# Nanobody design against CutA

The target is the bacterial divalent-cation tolerance protein CutA.

Target sequence: MSKKTEYCVVMTTCPTQLEADTHARAIIEKGLGACVQTSQIQSHYQWEGKVQTENEILMRIKTTCAKYSDVEAYLVAEHSYEVPQIIQLPITAGLSEYLDWVKKETK

Starting nanobody, numbered sequentially rather than by an antibody scheme: QVQLVESVGGLVQPGDSLRLSCAASGPDFDSLILAWFRQVPGKEREFVSHIGPAGTSGYADSVEGRFTISRDSAKRTVYLQMNTLAPEDTAAYYCAAERRRGPPIPSGDPRYSWGQGTLVTVSS

Backbone model:
Amino acid sequence: MSKKTEYCVVMTTCPTQLEADTHARAIIEKGLGACVQTSQIQSHYQWEGKVQTENEILMRIKTTCAKYSDVEAYLVAEHSYEVPQIIQLPITAGLSEYLDWVKKETK
Amino acid sequence: QVQLVESVGGLVQPGDSLRLSCAASGPDFDSLILAWFRQVPGKEREFVSHIGPAGTSGYADSVEGRFTISRDSAKRTVYLQMNTLAPEDTAAYYCAAERRRGPPIPSGDPRYSWGQGTLVTVSS
Repeated sequence: MSKKTEYCVVMTTCPTQLEADTHARAIIEKGLGACVQTSQIQSHYQWEGKVQTENEILMRIKTTCAKYSDVEAYLVAEHSYEVPQIIQLPITAGLSEYLDWVKKETK
Repeated sequence: QVQLVESVGGLVQPGDSLRLSCAASGPDFDSLILAWFRQVPGKEREFVSHIGPAGTSGYADSVEGRFTISRDSAKRTVYLQMNTLAPEDTAAYYCAAERRRGPPIPSGDPRYSWGQGTLVTVSS
């Protein structure tokens, strides 16, 4: 009887598409994620007494919870931010064949 | 403050290889994000390649497979190995460096320190 594997999305943001693409390729090549999706976003946040607005690239990394710490370690080592957003969102349900594929690609 | 000094470029023929180097002075080389850009006169400076603090690299589509970026912590140097050069690669090549940014929230476009540039000419 195989043990069920928890799946998750790891989210981070980058200042440029060039950086996001570099991380996406590395994450896939290292087997740390099955799929990385990017989108252009605006971030609004309080900093130094003012609301800042910045354009960023959001990355959604489809992976397993077992790989979270390896994804975090990669991003901490390579990301252009000193303290990047790195959060894990659990996948509570999904199409089983798709999730099986995610597991297969994140050895 | 980071100071960057590129190696001398050159005049080469199509198909040749050339290796550029860029010495970085200033503190904490290992934390730098290093890059190469190039500029044809009258055009905007364009991205060529970059390499992160732990060595993961990325490339512009036009050079991927032909160019390789690398870094050497002991020599405080970033390299660009350019293989299979074509006349379209003729440009001034610039070394660039950026320190990691705080805060944990984005702070806008990269703030590069730039080298003086070095000319690479590939004869037509």

All structures and binding changes here are computed predictions, not laboratory measurements.

## Trial 1

Q: What does G52E+G102E do, in CDR2 and CDR3?

A: It is predicted to be severely damaging, leaving no reliable pose. The glycines had grazed the target's Glu78 and Glu82, respectively. Each edit adds negative charge beside an acid, so repulsion is plausible, though either could be responsible.

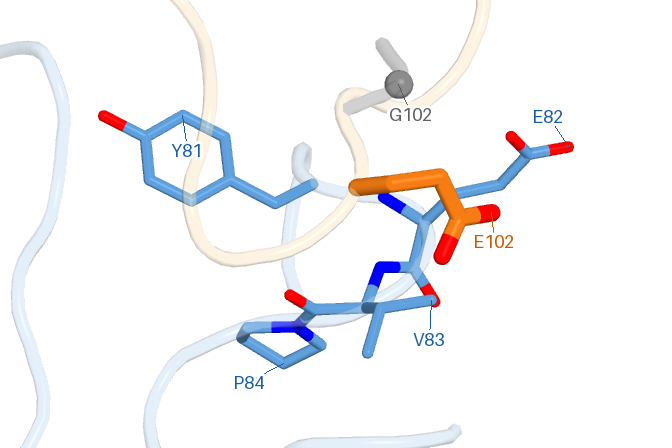
G102E overlaid on the earlier pose near target Tyr81, Glu82, Val83 and Pro84, with the old side chain gray, the new orange and the target blue. Dashes in these pictures mark polar contacts in a single prediction; the discussion ignores those that don't recur across predictions.

## Trial 2

Q: How does G102P fare in CDR3?

A: It is predicted to be tolerated, without gain. Proline skims the target's Glu82 as glycine did, suggesting that this position does not need glycine's flexibility.

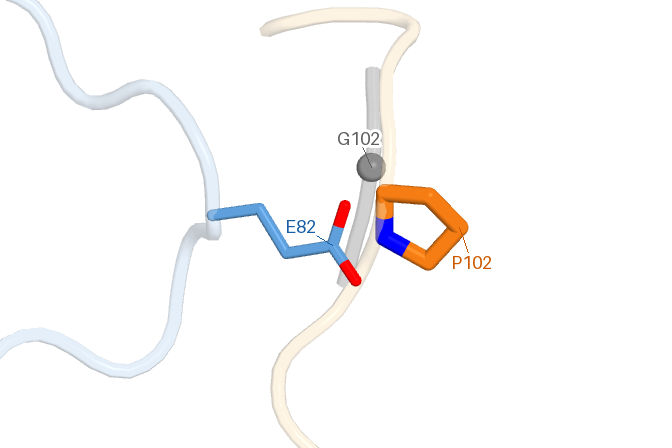
G102P beside target Glu82.

## Trial 3

Q: What follows from S57A+P106G, in CDR2 and CDR3?

A: Predicted binding is stronger, and both edits are kept. Ala57, like serine, only brushes the target's Thr22. Pro106 rested against target Tyr45, Glu56 and Tyr81, whereas Gly106 hydrogen-bonds to Tyr81 through its backbone.

Nearby, the binder's Pro104 gains packing and Ile105 a backbone hydrogen bond, both with target Tyr45, while Gly108 loses its bond to target Glu54. Glycine may let the loop resettle, but neither edit is tested alone.

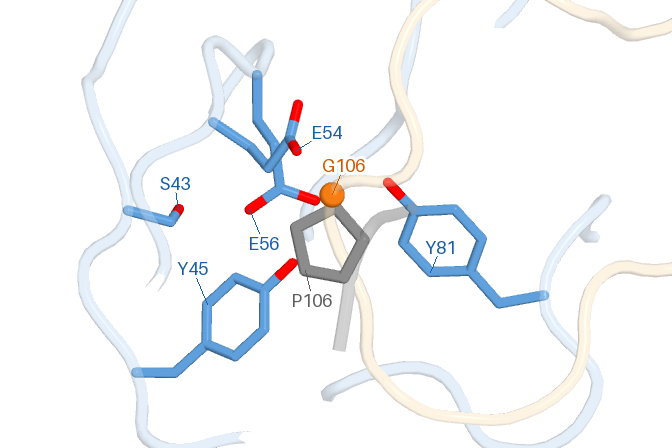
P106G among target Ser43, Tyr45, Glu54, Glu56 and Tyr81.

## Trial 4

Q: What is the effect of P53H+R101Y, in CDR2 and CDR3?

A: The predicted effect is strongly negative, with no dependable pose. Pro53 had packed against target Glu78. Arg101 lay against target Pro15 and Tyr81, with backbone bonds to Ser80 and Glu82. Either new ring might disturb these contacts.

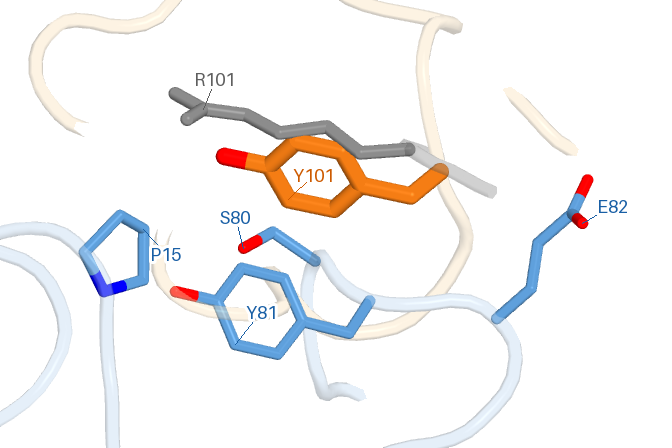
R101Y overlaid on the earlier pose near target Pro15, Ser80, Tyr81 and Glu82.

## Trial 5

Q: How does I105S in CDR3 compare?

A: It is level by the score. Serine gives up isoleucine's packing against target Tyr45 and Tyr81 but retains the backbone bond to Tyr45. The hydrophobic side chain appears dispensable.

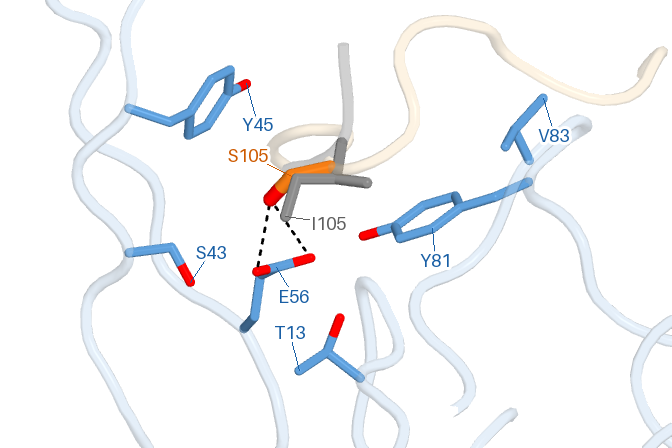
I105S near target Thr13, Ser43, Tyr45, Glu56, Tyr81 and Val83.

## Trial 6

Q: What does G52F do in CDR2?

A: It outperforms the best design so far in silico and is carried forward. Glycine scarcely reached target Glu78, while phenylalanine nestles against Glu19, Thr22, His23 and Glu78. The ring probably fills vacant space between two helices without adding charge, outweighing the loss of binder Ile105's backbone bond to target Tyr45.

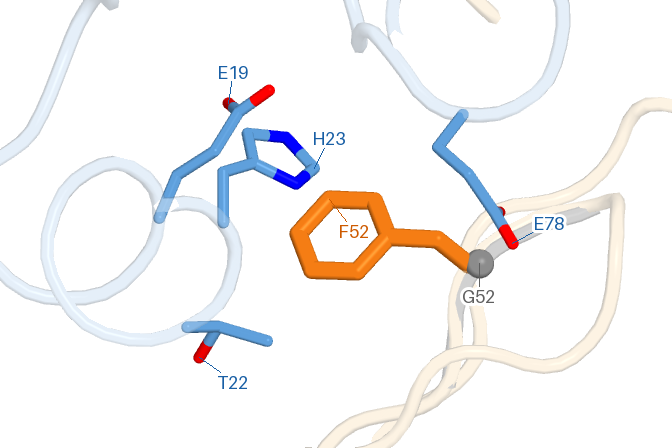
G52F among target Glu19, Thr22, His23 and Glu78.

## Trial 7

Q: What comes of S31N in CDR1?

A: The predicted effect is neutral. Serine had no lasting target contact, and the longer asparagine only just reaches Glu82, probably too lightly to matter.

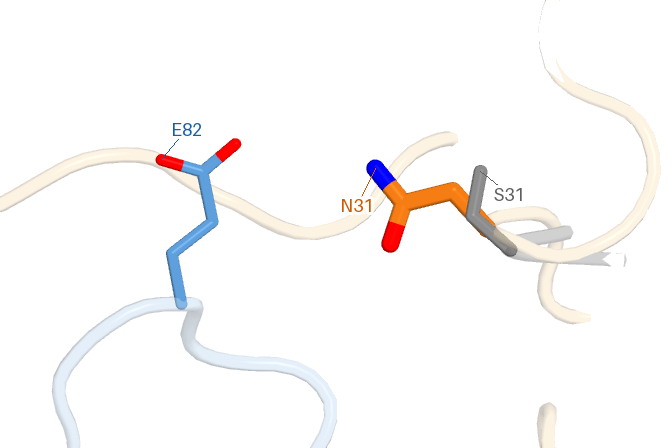
S31N beside target Glu82.

## Trial 8

Q: How does R101F fare in CDR3?

A: Predicted binding is essentially unchanged. Phenylalanine retains the backbone bonds to target Ser80 and Glu82 and extends packing from Tyr81 to Pro15 and Ser80, while binder Pro104 loses contact with target Trp47.

The backbone seems to matter more than the charge here. Tolerance of a ring also casts suspicion on P53H in trial 4, although that trial used tyrosine and an earlier design.

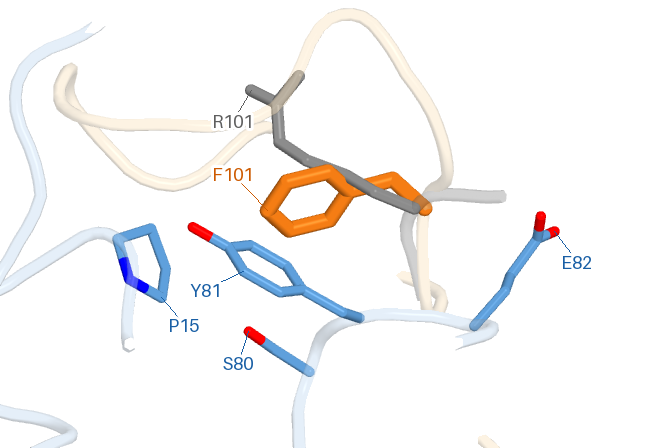
R101F with target Pro15, Ser80, Tyr81 and Glu82.

## Trial 9

Q: What does P103F do in CDR3?

A: It performs comparably in silico. Phenylalanine keeps proline's contact with target Val83 and adds Trp47, and binder Ile105 regains its backbone bond to target Tyr45. The contacts do not explain why no gain follows.

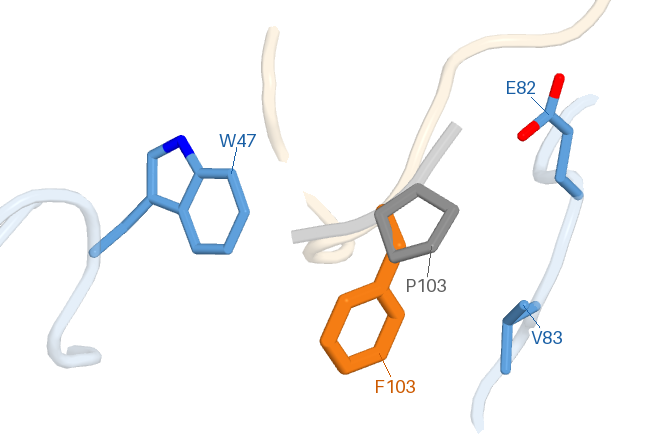
P103F near target Trp47, Glu82 and Val83.

## Trial 10

Q: What happens with P103F+I105S, both in CDR3?

A: The pair is predicted to be tolerated, with no advantage. Phe103 again spans target Trp47 and Val83. Ser105 sits against target Tyr81, whereas isoleucine had skimmed Tyr45. This stretch seems to accommodate varied side chains.

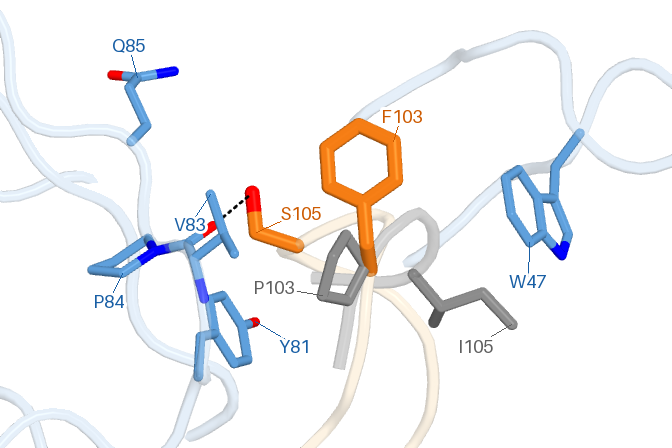
P103F+I105S near target Trp47, Tyr81, Val83, Pro84 and Gln85, with the old binder overlaid on the new pose.

## Trial 11

Q: How does T56H+G108V compare, in CDR2 and CDR3?

A: It is inferior by the score. His56 keeps the packing on target Tyr74 and Glu78 and the backbone bond to Glu78, and also reaches Ala26. However, threonine's side-chain hydrogen bond to Glu78 disappears. Val108 loses glycine's light contact with target Pro15 and Glu54. The missing hydroxyl is a plausible cause, but valine could also hinder the loop.

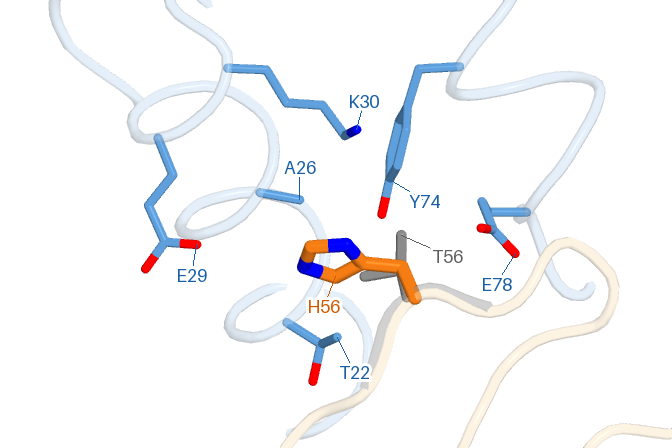
T56H near target Thr22, Ala26, Glu29, Lys30, Tyr74 and Glu78.

## Trial 12

Q: What is the effect of G102I in CDR3?

A: Predicted binding stays about the same. Isoleucine brushes target Trp47 as well as Glu82 but packs firmly against neither. Bulk alone thus seems an unlikely problem for Glu102 in trial 1.

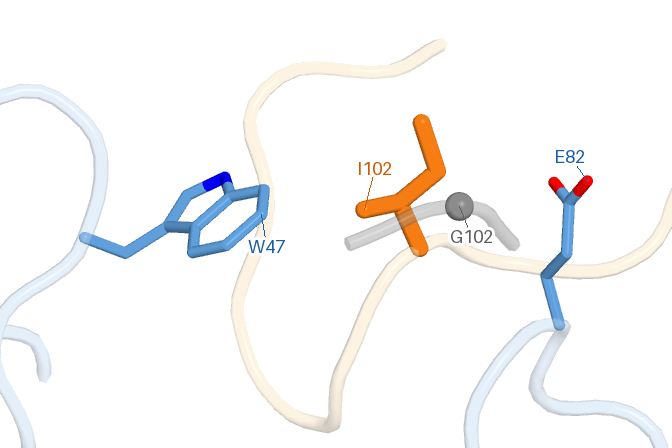
G102I beside target Trp47 and Glu82.

## Trial 13

Q: What follows from F52Q+P104V, in CDR2 and CDR3?

A: The pair underperforms in silico. Gln52 retains target His23 and Glu78 and hydrogen-bonds to the latter's backbone, but loses Glu19 and Thr22. Val104 contacts target Trp47 as proline did.

Binder residues 105 to 107 gain backbone bonds to target Tyr45, yet these do not compensate. Losing the ring's broad packing is the likelier cause given trial 6, though P104V may contribute.

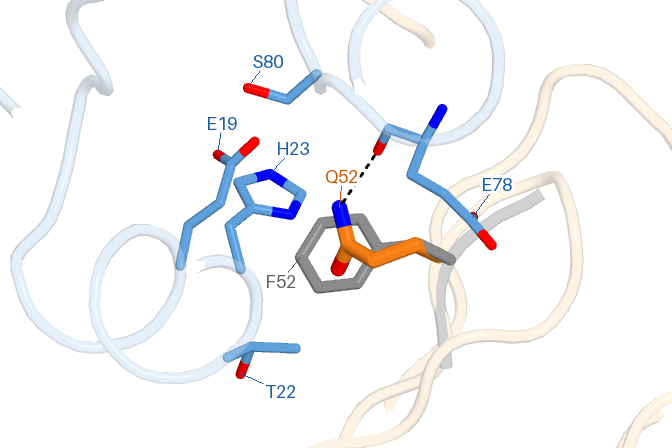
F52Q among target Glu19, Thr22, His23, Glu78 and Ser80.

## Trial 14

Q: How does P103G+D109E fare in CDR3?

A: It is about equal by the score. Gly103 gives up proline's packing on target Val83 and merely grazes Trp47. Glu109 just reaches target Thr16, where aspartate made no stable contact. Both positions look peripheral.

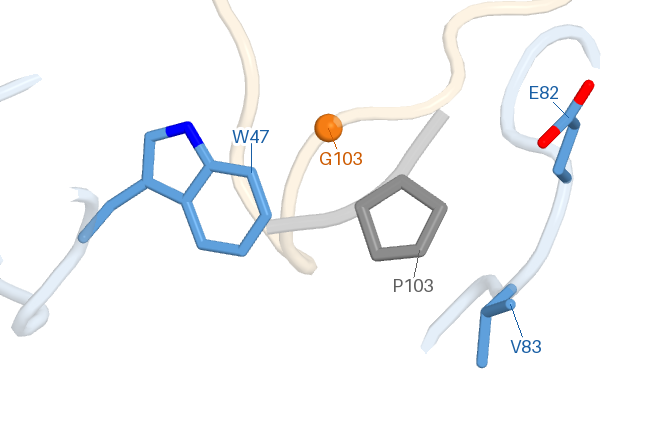
P103G near target Trp47, Glu82 and Val83.

## Trial 15

Q: What does P110H do in CDR3?

A: The predicted effect is negligible. Histidine abandons proline's contact with target Thr16, and binder Arg100 loses its bond to the target's Val76 backbone. Neither interaction appears essential.

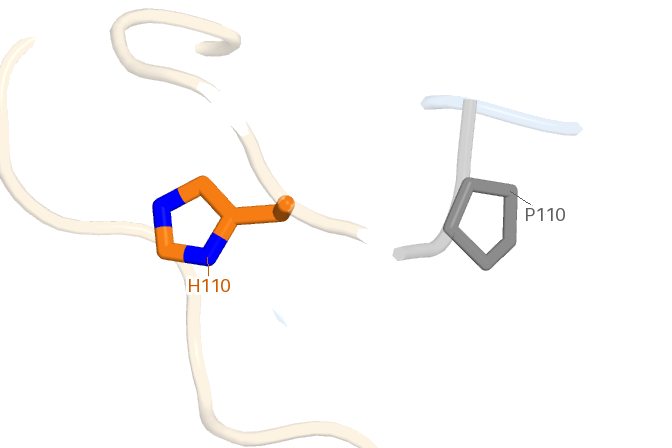
P110H with the old binder overlaid on the new pose and no target residue close enough to draw.

## Trial 16

Q: How does R100K in CDR3 compare?

A: It is predicted to be tolerated, without improvement. Arginine hydrogen-bonds to the backbone of target Val76, Ala77 and His79 and lies against Ser80. Lysine keeps all but Ala77 and adds packing on Glu82. Both long, positive side chains probably suit the carbonyls exposed where this helix ends.

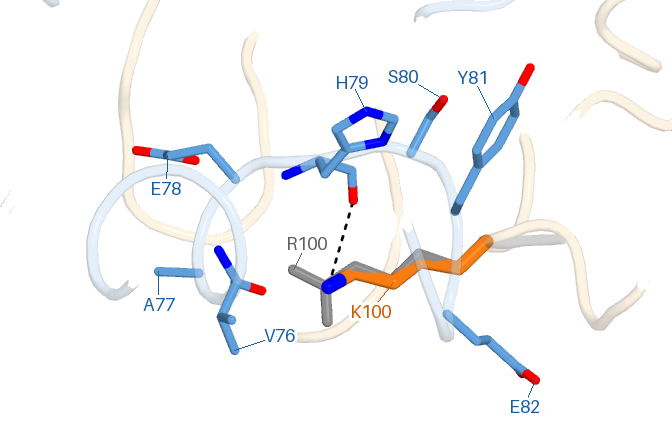
R100K alongside target Val76 through Glu82.

## Trial 17

Q: What comes of F52K+R100V, in CDR2 and CDR3?

A: Predicted binding is much weaker, and no credible pose emerges. The edits remove the ring that lay against target Glu19, Thr22, His23 and Glu78, and the arginine that bonded to the helix end. Valine's side chain cannot donate hydrogen bonds, and lysine may pack poorly despite the nearby acids. Their separate costs are unknown.

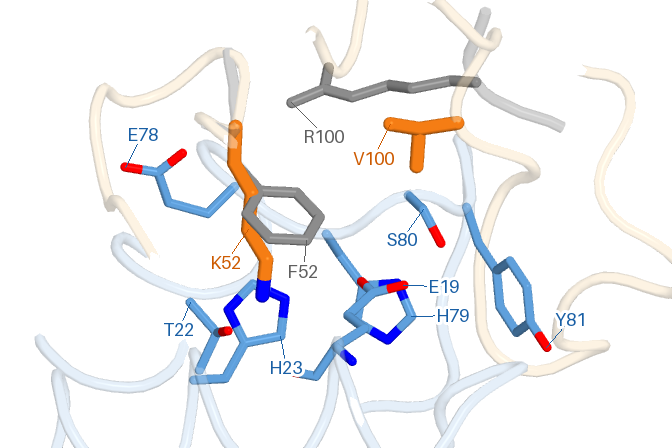
F52K+R100V overlaid on the earlier pose near target Glu19, Thr22, His23 and Glu78 through Tyr81.

## Trial 18

Q: What is the effect of G58R in CDR2?

A: It is predicted to be damaging. Glycine lightly touched target Thr22. Arginine presses against Asp21 and Thr22 but brings its positive charge close to target Arg25. Repulsion probably outweighs both the added packing and binder Ile105's restored backbone bond to target Tyr45.

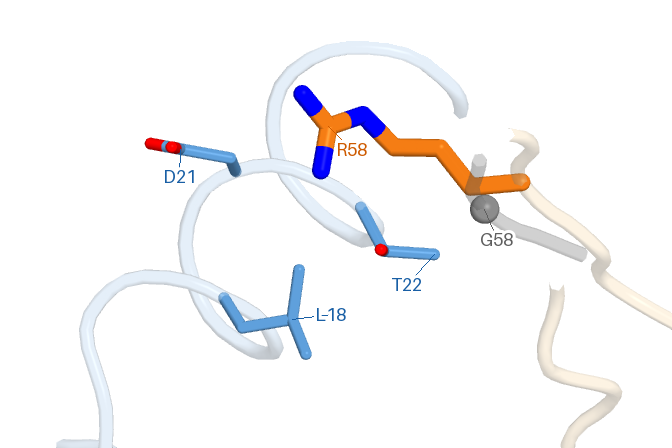
G58R near target Leu18, Asp21 and Thr22.

## Trial 19

Q: How does R100S+S107D fare in CDR3?

A: The predicted effect is negative. Ser100 loses arginine's bonds to the target's helix end and only skims Ser80 and Glu82. Ser107 had packed against target Glu54, whereas aspartate just brushes Glu54 and Tyr45. Insufficient reach at 100 and repulsion between acids at 107 are both plausible causes.

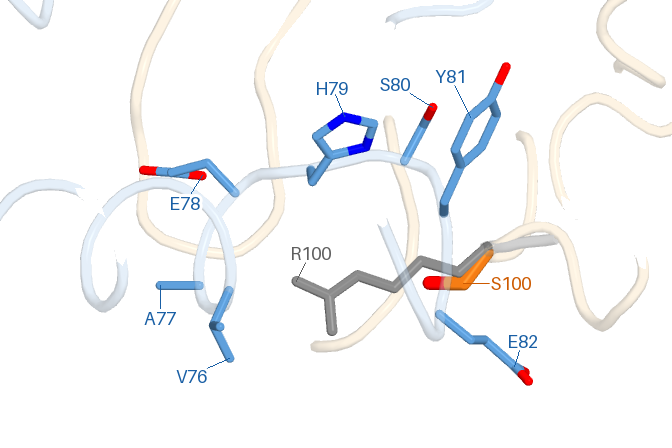
R100S alongside target Val76 through Glu82.

## The final design

The best design overall comes from trial 6 and carries G52F+S57A+P106G. It is far superior to the start by the score, with a confidently predicted interface.

Final sequence: QVQLVESVGGLVQPGDSLRLSCAASGPDFDSLILAWFRQVPGKEREFVSHIFPAGTAGYADSVEGRFTISRDSAKRTVYLQMNTLAPEDTAAYYCAAERRRGPPIGSGDPRYSWGQGTLVTVSS

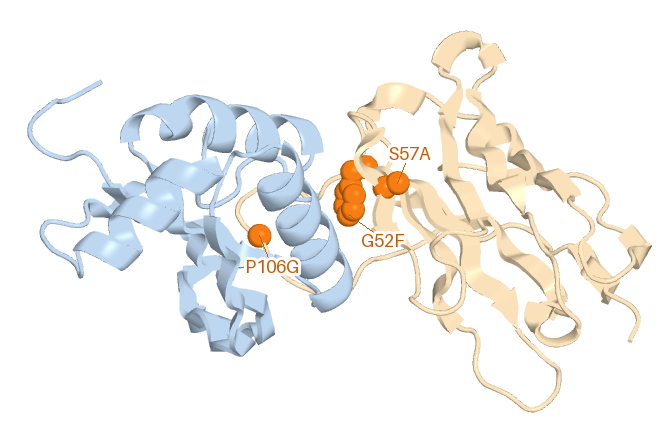
The final complex, with the target pale blue, the binder pale orange and side chains that differ from the start as orange spheres.

## What this target wants

The predictions favor a binder that covers the target's helical face and grips the neighboring loop. In CDR2, an aromatic ring at 52 has the clearest support. Binder residues 53 to 56 gather around target Glu78, where Pro53 and the hydroxyl of Thr56 seem worth preserving. Binder Ile33 on Ser80, Phe47 and His50 on Leu18, and Glu64's salt bridge to Arg25 complete this surface, but were never varied.

In CDR3, the predictions favor arginine or lysine at 100 to reach the target's backbone carbonyls. Position 101 bonds through its own backbone and accepts arginine or phenylalanine. Gly106 is favored together with CDR2's Ala57. Binder positions 31, 102, 103, 105, 109 and 110 tolerate some change without predicted gain.

The predictions argue against arginine at 58, near target Arg25. Less certainly, because the edits came in pairs, they also disfavor acids at 52, 102 or 107, glutamine or lysine at 52, and short side chains at 100.